Computed sequence variants of a nanobody against gamma-glutamylcyclotransferase

The target was gamma-glutamylcyclotransferase from unclassified Erythrobacter.

Target sequence: MRLFLYGVLLGDIAQGAARRLADKIDDGFPAVATGRLYVVEDAEGPFPAFVPDPAAGPVRGMVHEVEPQVMATIDIFERAGEDYDRRSIPLYAPDGTAIPAGAYCWRGPVEGLERIEHGDFARWLDESGRRPYGA

Starting nanobody sequence: QVQLVESGGGLVQPRGSLRLSCAASGFLFSLFNQSWYRQAPGKEREMVSTIRPSDGGTNYSDSVKGRFTISRDNAKNTVYLHMNSLKPEDTAVYYCNAGFPSDLPWGQGTQVTVSS

Here is the predicted structure of the unmutated complex.
Amino acid sequence: MRLFLYGVLLGDIAQGAARRLADKIDDGFPAVATGRLYVVEDAEGPFPAFVPDPAAGPVRGMVHEVEPQVMATIDIFERAGEDYDRRSIPLYAPDGTAIPAGAYCWRGPVEGLERIEHGDFARWLDESGRRPYGA
Amino acid sequence: QVQLVESGGGLVQPRGSLRLSCAASGFLFSLFNQSWYRQAPGKEREMVSTIRPSDGGTNYSDSVKGRFTISRDNAKNTVYLHMNSLKPEDTAVYYCNAGFPSDLPWGQGTQVTVSS
């Protein structure tokens, strides 16, 4: 099953619990989604919230082929059905071709959350000097 | 399908011993806190013991400390509870689950009965 990851499970970002799970995921390939990306503050560190929006700008991430047992583990980590809904959304390759994949779409409120206008969580961590959730 | 299956319960005499097993399937249980809980009739479910994924460190409730030992076999996706010096107060249905914070579905549990 294809899964789009844009946050703390990315191989270049993942630390702690996220690192152990990310090590079970293949290398994947780059893609973008369309929507809004926000920062959620937590005692364990910041993590991103993605809201799909076809009128918004790019959100950068990676697409992975994920085995069912690993997908179920990621759903538990992401609190699917609670904090996020995993939905099939269109992603775009560099040539603009649409590639459908599952993505964790934020269910919570976004009022008062910082928006990552450029849509790149890894870049936001570098700019802010913040360590990601689970570090 | 995500599933946790508890086993190894039974009827045992006071000061006896028993070993419980929890087999997880459909997900990688070892990446989470692996915990044992129990629920006696008319009481709330309470934490008994947990083992951390990061360093394998263990915690025990005061009521079982020194008598119970948690262990795991990550290759089998399984966690164990070895119970020694059992008391009638240990009579309960025992469940495994992930420690806080997790919302995994509960299994049916395994009944432990310590007779007089």
């Amino acid at each position: 099953m294809r899964l789009f990851l844009y946050g703390v499970l990315l191989g270049d970002i993942a630390q702690g619990a996220a690192r152990r799970l990310a090590d079970k995921i293949d290398d994947g390939f780059p893609a973008v989604a369309t929507g809004r990306l926000y920062v959620v503050e937590d005692a364990e560190g910041p993590f991103p919230a993605f809201v799909p929006d076809p009128a918004a700008g790019p959100v950068r991430g990676m697409v992975h082929e994920v085995e069912p047992q690993v997908m179920a583990t990621i759903d538990i980590f992401e609190r699917a059905g609670e904090d996020y809904d995993r939905r099939s959304i269109p992603l775009y390759a560099p040539d603009g071709t649409a590639i459908p994949a599952g993505a964790y779409c934020w269910r919570g409120p976004v009022e008062g959350l910082e928006r990552i206008e450029h849509g790149d969580f890894a870049r936001w961590l570098d700019e802010s000097g913040r360590r990601p959730y689970g570090a | 399908q995500v599933q946790l299956v508890e086993s190894g319960g039974g009827l045992v005499q006071p000061r006896g011993s028993l070993r419980l097993s929890c087999a997880a399937s459909g997900f990688l249980f070892s990446l989470f806190n692996q915990s044992w809980y129990r629920q006696a009739p008319g009481k709330e479910r309470e934490m008994v013991s947990t083992i951390r994924p990061s360093d394998g460190g263990t915690n025990y409730s005061d009521s079982v400390k020194g008598r119970f030992t948690i262990s795991r076999d990550n290759a089998k996706n399984t966690v164990y509870l070895h119970m020694n010096s059992l008391k009638p107060e240990d009579t309960a249905v025992y469940y495994c689950n992930a420690g806080f914070p997790s919302d995994l579905p509960w299994g049916q549990g395994t009944q432990v009965t310590v007779s007089s």

Both the structures and the effects of each replacement were computed, the effects being inferred from how a structure prediction model rated the interface, and nothing was measured. Residues are numbered sequentially along each chain.

1. The first variant carried two neighbouring CDR2 replacements, P53Y and S54D. It was predicted to bind more weakly than the template, here the starting nanobody, which was therefore kept. In the template, P53 lay against target R20, and S54 only grazed the same residue. With Y53 and D54 in place, the model no longer settled on a dependable arrangement. An acid near an arginine might have been expected to help, so charge alone does not explain the result, and the two replacements cannot be separated.

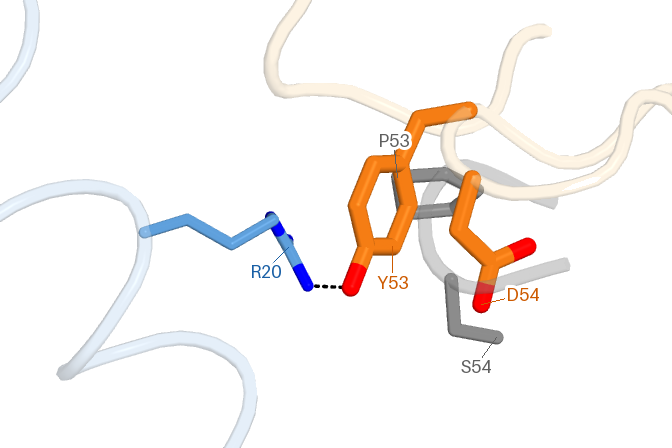
Close-up of P53Y and S54D, with the old side chains in gray, the new ones in orange and target residue R20 in blue. In every panel, a dashed line is a polar contact in that particular model; only those that persist from model to model count as bonds in the text.

2. The second variant had one replacement in CDR1, L28G. It is expected to be a weaker binder than the template, which stayed as it was. L28 had rested against K24 and Q69 of the target, while its backbone hydrogen-bonded to T73. None of these contacts was confidently modelled for G28. Glycine has no side chain to cover the target surface, which probably accounts for the loss, since this was the only change.

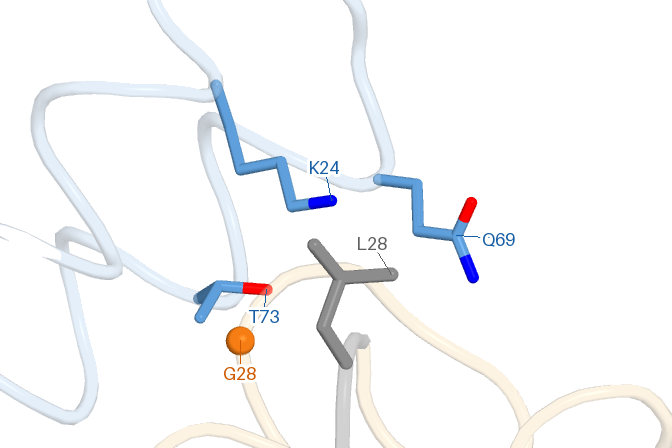
Close-up of L28G, laid onto the earlier design's pose, with target residues K24, Q69 and T73.

3. Four replacements were combined in the third variant: F27P, L28W and L31Y in CDR1, and P53D in CDR2. The modelled interaction became weaker, and the template was retained. Before the change, F27 touched T73 and I76 and made a backbone hydrogen bond to Q69, L28 covered K24 and Q69, L31 met L21, and P53 met R20. No reliable placement emerged for any of the four new residues. Proline lacks the backbone N-H that most residues have, so P27 may have disturbed the loop, but the variant does not show which replacement did the harm.

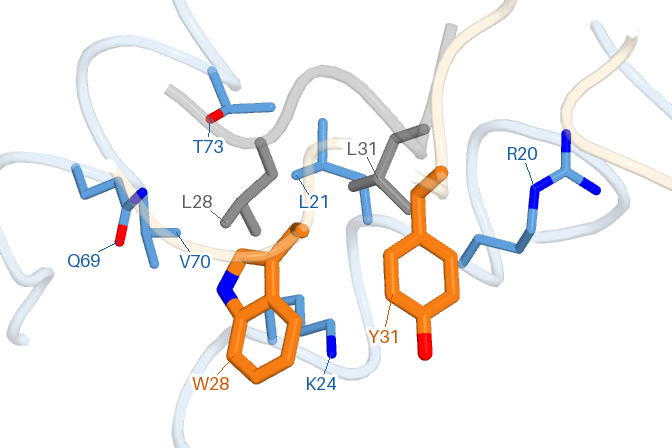
Close-up of L28W and L31Y, laid onto the earlier design's pose, with target residues R20, L21, K24, Q69, V70 and T73.

4. The fourth variant paired G26P in CDR1 with L104S in CDR3. This pair was predicted to be deleterious, so the template did not change. G26 had made only light contact with P68, Q69 and A72 of the target, whereas L104 sat against I76. Neither P26 nor S104 was positioned with confidence. Serine is smaller and more polar than leucine and probably suits the greasy side chain of I76 less well, although the proline may have mattered just as much.

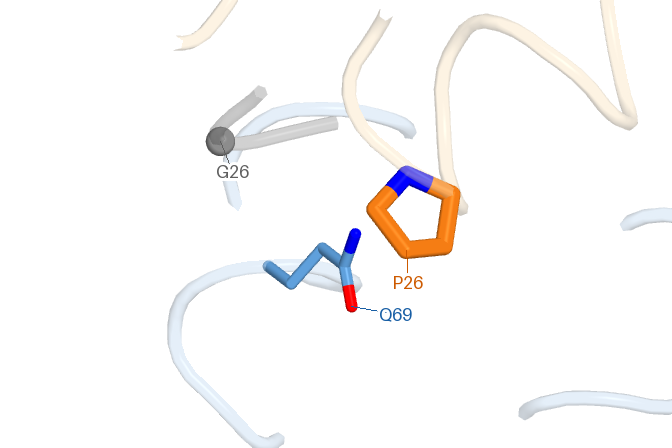
Close-up of G26P, laid onto the earlier design's pose, with target residue Q69.

5. In the fifth variant, two adjacent CDR1 residues were replaced, G26L and F27N. Weaker binding than the template was again predicted, and the template was kept. The phenylalanine had been the larger contributor, lying against T73 and I76 with a backbone hydrogen bond to Q69, while G26 only skimmed P68, Q69 and A72. The model gave no trustworthy pose for L26 or N27. Asparagine is polar and has no aromatic ring, so it probably replaces F27 poorly beside I76, though L26 came with it.

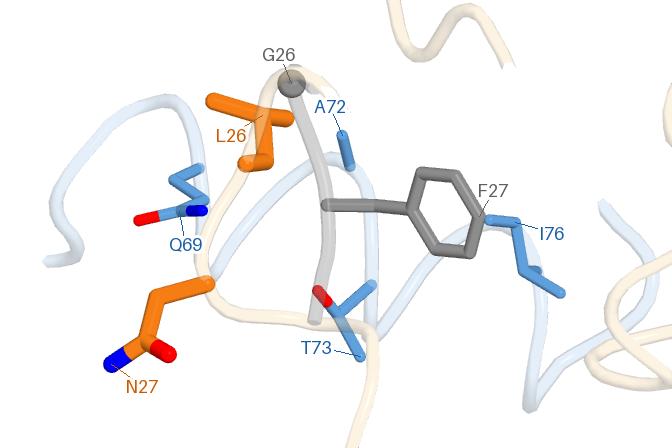
Close-up of F27N and G26L, laid onto the earlier design's pose, with target residues Q69, A72, T73 and I76.

6. The sixth variant held L28E and F32Y in CDR1, P53W in CDR2 and L104W in CDR3. It is expected to be a weaker binder, and the template remained in use. L28 had covered K24 and Q69, F32 had touched T73 and I76, P53 had met R20, and L104 had met I76. All four contacts became uncertain. A glutamate could in principle attract K24, so the contacts do not explain the outcome; two added tryptophans may simply have been too bulky.

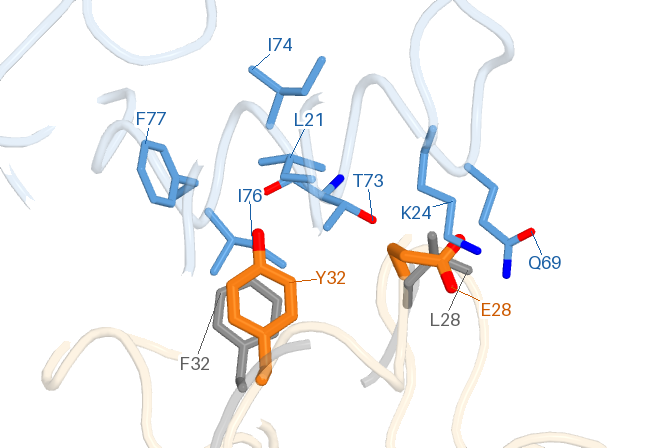
Close-up of F32Y and L28E, laid onto the earlier design's pose, with target residues L21, K24, Q69, T73, I74, I76 and F77.

7. The seventh variant made a single CDR1 replacement, L31I. It was predicted to bind more tightly than the template and became the new template. L31 had touched only L21 of the target. I31 lay against R20, L21 and T73, and its backbone gained a hydrogen bond to R20. Leucine and isoleucine are equally greasy and equal in size, so the different branching of the side chain is the likely source of the gain.

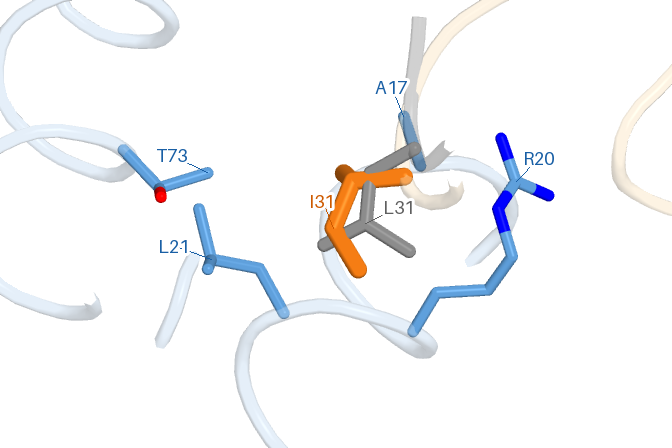
Close-up of L31I, with target residues A17, R20, L21 and T73.

8. The eighth variant brought together G26A, I31F and F32L in CDR1 and L104F in CDR3. It was predicted to bind far more weakly than the template, which was kept. I31 had been in contact with R20, L21 and T73 and had a backbone hydrogen bond to R20; F32 had met T73 and I76, L104 had met I76, and G26 had brushed Q69 and A72. These contacts could no longer be modelled dependably. All the new residues are nonpolar, so greasiness alone was evidently not enough, and size or shape may matter.

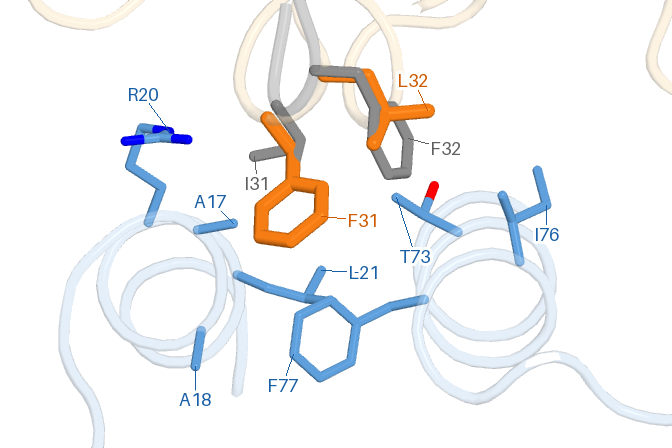
Close-up of I31F and F32L, laid onto the earlier design's pose, with target residues A17, A18, R20, L21, T73, I76 and F77.

9. Four positions changed in the ninth variant: L28K in CDR1, S54N in CDR2, and D103N and L104Q in CDR3. The modelled interaction became much weaker, leaving the template in place. D103 had formed a salt bridge with target R79, L28 had covered K24 and Q69, L104 had met I76, and S54 had lightly touched R20. No confident arrangement replaced them. K28 would bring a positive charge towards the positive K24, a plausible source of repulsion, but three other replacements shared the result.

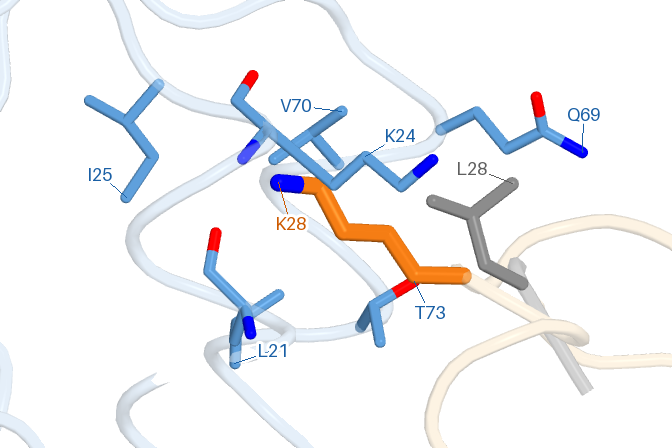
Close-up of L28K, laid onto the earlier design's pose, with target residues L21, K24, I25, Q69, V70 and T73.

10. The tenth variant combined L28F in CDR1 with D103S in CDR3. The pair was predicted to be beneficial, and this variant became the template. F28 kept the contacts with K24 and Q69 and the backbone hydrogen bond to T73, and also reached V70. S103 gave up the salt bridge with R79 and touched I76, R79 and E82 only lightly, while the unchanged F32 gained contact with F77. The larger aromatic side chain at 28 probably covered more of the target, but how the benefit divides between the two replacements is unknown.

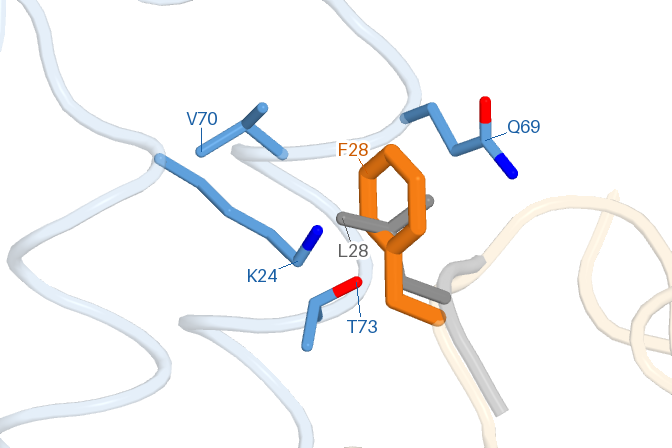
Close-up of L28F, with target residues K24, Q69, V70 and T73.

11. The eleventh variant changed four CDR1 residues: G26A, S30L, I31S and F32L. It is expected to be a much weaker binder, and the template was not altered. I31 had touched R20, L21, K24 and T73 and bonded to R20 through its backbone, and F32 had lain against T73, I76 and F77. G26 and S30 had made only slight contacts. The model lost confidence in all four positions. S31 is smaller and more polar than isoleucine and probably covers L21 less well, though the share of each change is unresolved.

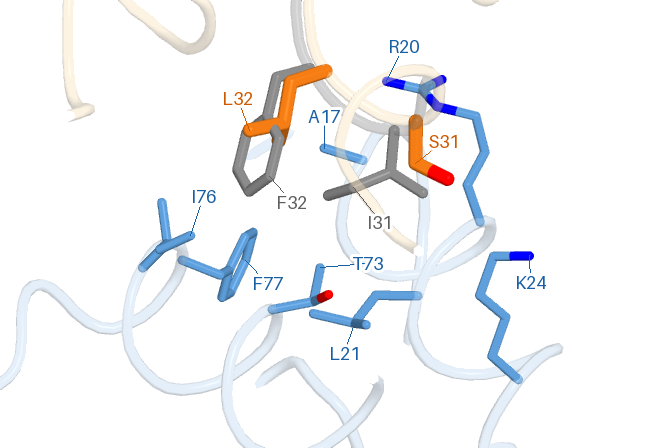
Close-up of I31S and F32L, laid onto the earlier design's pose, with target residues A17, R20, L21, K24, T73, I76 and F77.

12. The twelfth variant carried F28G alone, in CDR1. Far weaker binding was predicted, and the template was kept. F28 had spread over K24, Q69 and V70 and made a backbone hydrogen bond to T73; with G28, no dependable contacts remained. Losing the whole aromatic side chain is the probable cause, in line with the earlier loss when L28 became glycine.

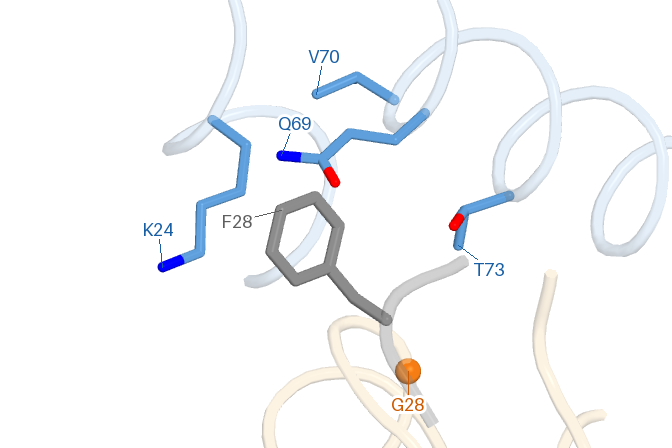
Close-up of F28G, with target residues K24, Q69, V70 and T73.

13. Two neighbouring aromatic residues of CDR1 were replaced in the thirteenth variant, F27A and F28N. The modelled interaction was greatly weakened, and the template stood. F27 had contacted A72, T73 and I76 with a backbone hydrogen bond to Q69, and F28 had covered K24, Q69 and V70. Neither A27 nor N28 was placed reliably. Both new side chains are much smaller, so lost hydrophobic cover is a likely reason, shared in unknown proportion.

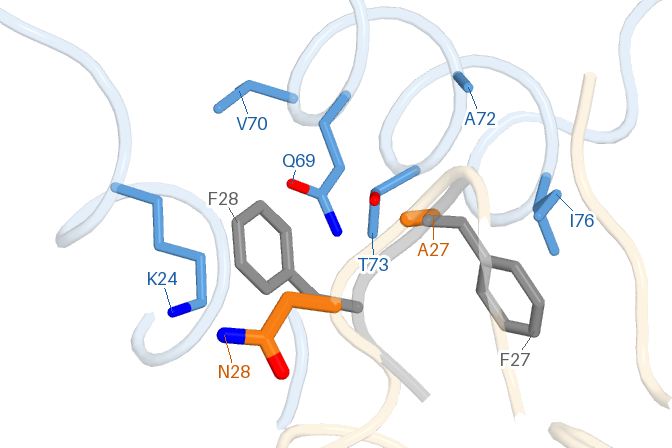
Close-up of F28N and F27A, laid onto the earlier design's pose, with target residues K24, Q69, V70, A72, T73 and I76.

14. The fourteenth variant had the single CDR3 replacement L104F. It was predicted to be strongly deleterious, and the template was unchanged. L104 had sat against I76, and the model could not confidently position F104 there. Because phenylalanine is also hydrophobic, its greater bulk is the more probable difficulty.

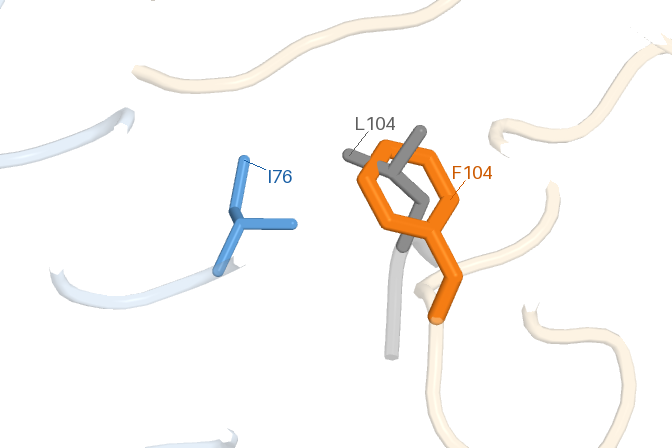
Close-up of L104F, with target residue I76.

15. In the fifteenth variant, only G26L was introduced, in CDR1. It is expected to be a far weaker binder than the template, which was retained. G26 had made no more than passing contact with Q69 and A72, so the lost contacts alone do not explain so large an effect. A bulky side chain where glycine has none may have crowded this part of the interface.

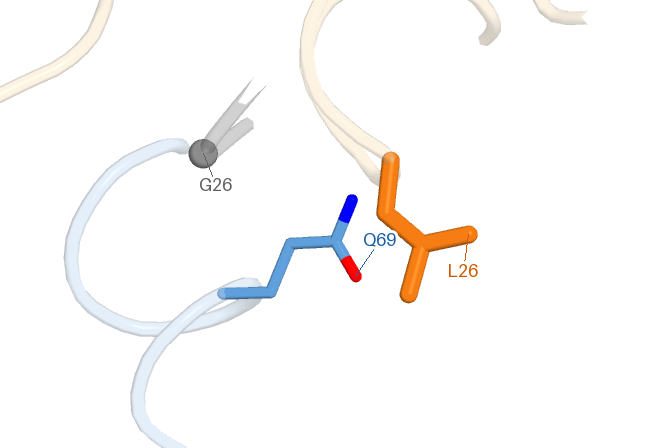
Close-up of G26L, laid onto the earlier design's pose, with target residue Q69.

16. The sixteenth variant joined F28V and F32Y, both in CDR1. It was predicted to bind much more weakly, so the template was kept. F28 had covered K24, Q69 and V70, while F32 had met T73, I76 and F77. Neither V28 nor Y32 gave a trustworthy pose. Valine is smaller than phenylalanine and has no ring, which may have cost cover at 28; tyrosine adds a polar hydroxyl at 32, and its part in the loss cannot be isolated.

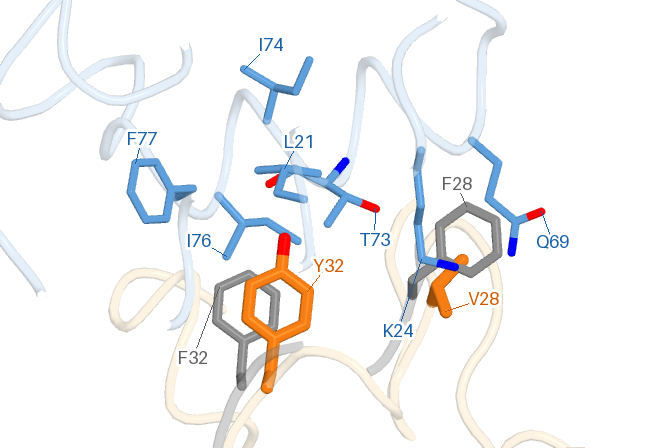
Close-up of F32Y and F28V, laid onto the earlier design's pose, with target residues L21, K24, Q69, T73, I74, I76 and F77.

17. The seventeenth variant paired F27I in CDR1 with P101S in CDR3. The predicted effect was strongly deleterious, and the template did not change. F27 had rested against A72, T73 and I76 and made its backbone hydrogen bond to Q69, whereas P101 had only grazed R79. Confidence was lost at both positions. Isoleucine is hydrophobic but not aromatic, so the ring of F27 may matter, with the caveat that P101 changed too.

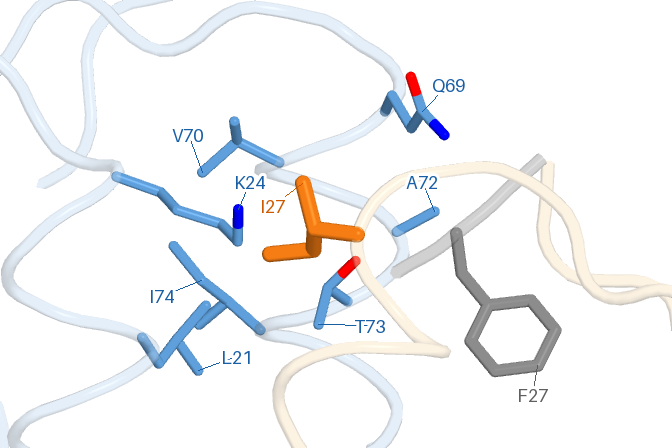
Close-up of F27I, laid onto the earlier design's pose, with target residues L21, K24, Q69, V70, A72, T73 and I74.

18. The eighteenth variant contained S30E in CDR1, P53S and G57S in CDR2, and L104G in CDR3. It was predicted to bind far more tightly than the template and replaced it. E30 formed a salt bridge with K24, where S30 had only grazed R20, and S53 exchanged the proline's contact with R20 for a hydrogen bond to it. G104 kept only a faint touch on I76, and position 57 had no steady target contact before or after. Elsewhere in CDR3, F100 came to rest against F77 and R79, and S103 against E82. New polar and charged pairings with the basic residues K24 and R20 probably contributed, but the four replacements were not tested apart.

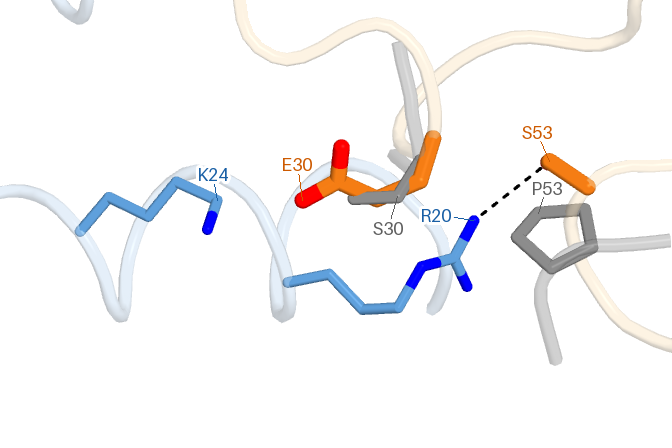
Close-up of S30E and P53S, with target residues R20 and K24.

This eighteenth variant was the best design overall, and its interaction was predicted to be far stronger than that of the starting nanobody.

Final nanobody sequence: QVQLVESGGGLVQPRGSLRLSCAASGFFFEIFNQSWYRQAPGKEREMVSTIRSSDGSTNYSDSVKGRFTISRDNAKNTVYLHMNSLKPEDTAVYYCNAGFPSSGPWGQGTQVTVSS

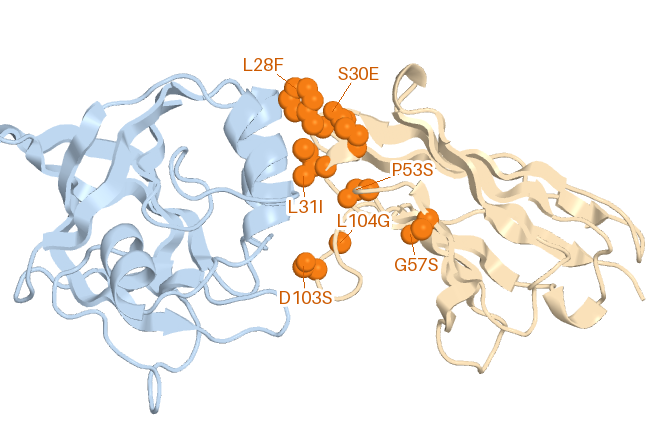
The whole final complex, with the target in pale blue, the binder in pale orange and the side chains that differ from the start shown as orange spheres.

Taken together, the predictions favor a binder that meets this target mainly through CDR1. Position 28 calls for a broad hydrophobic side chain over K24, Q69 and V70: phenylalanine was favored, though it arrived with D103S, and glycine failed alone in two templates. Position 31 favors isoleucine over leucine, the clearest single gain. Phenylalanine is best kept at 27 and 32, facing T73 and I76, although every alternative there was tested in company. Position 26 should remain glycine, since leucine alone was strongly unfavorable.

Around this core, the predictions favor glutamate at 30 to pair with K24 and serine at 53 to bond with R20, both seen only in combination. In CDR3, F100 should be free to meet F77 and R79, and serine is acceptable at 103 near R79 and E82. Position 104 should not carry phenylalanine; glycine was tolerated there within the best combination, while serine, glutamine and tryptophan appeared only in weaker ones. Above all, the predictions advise against stripping the side chain from position 28 or adding bulk at 26 or 104.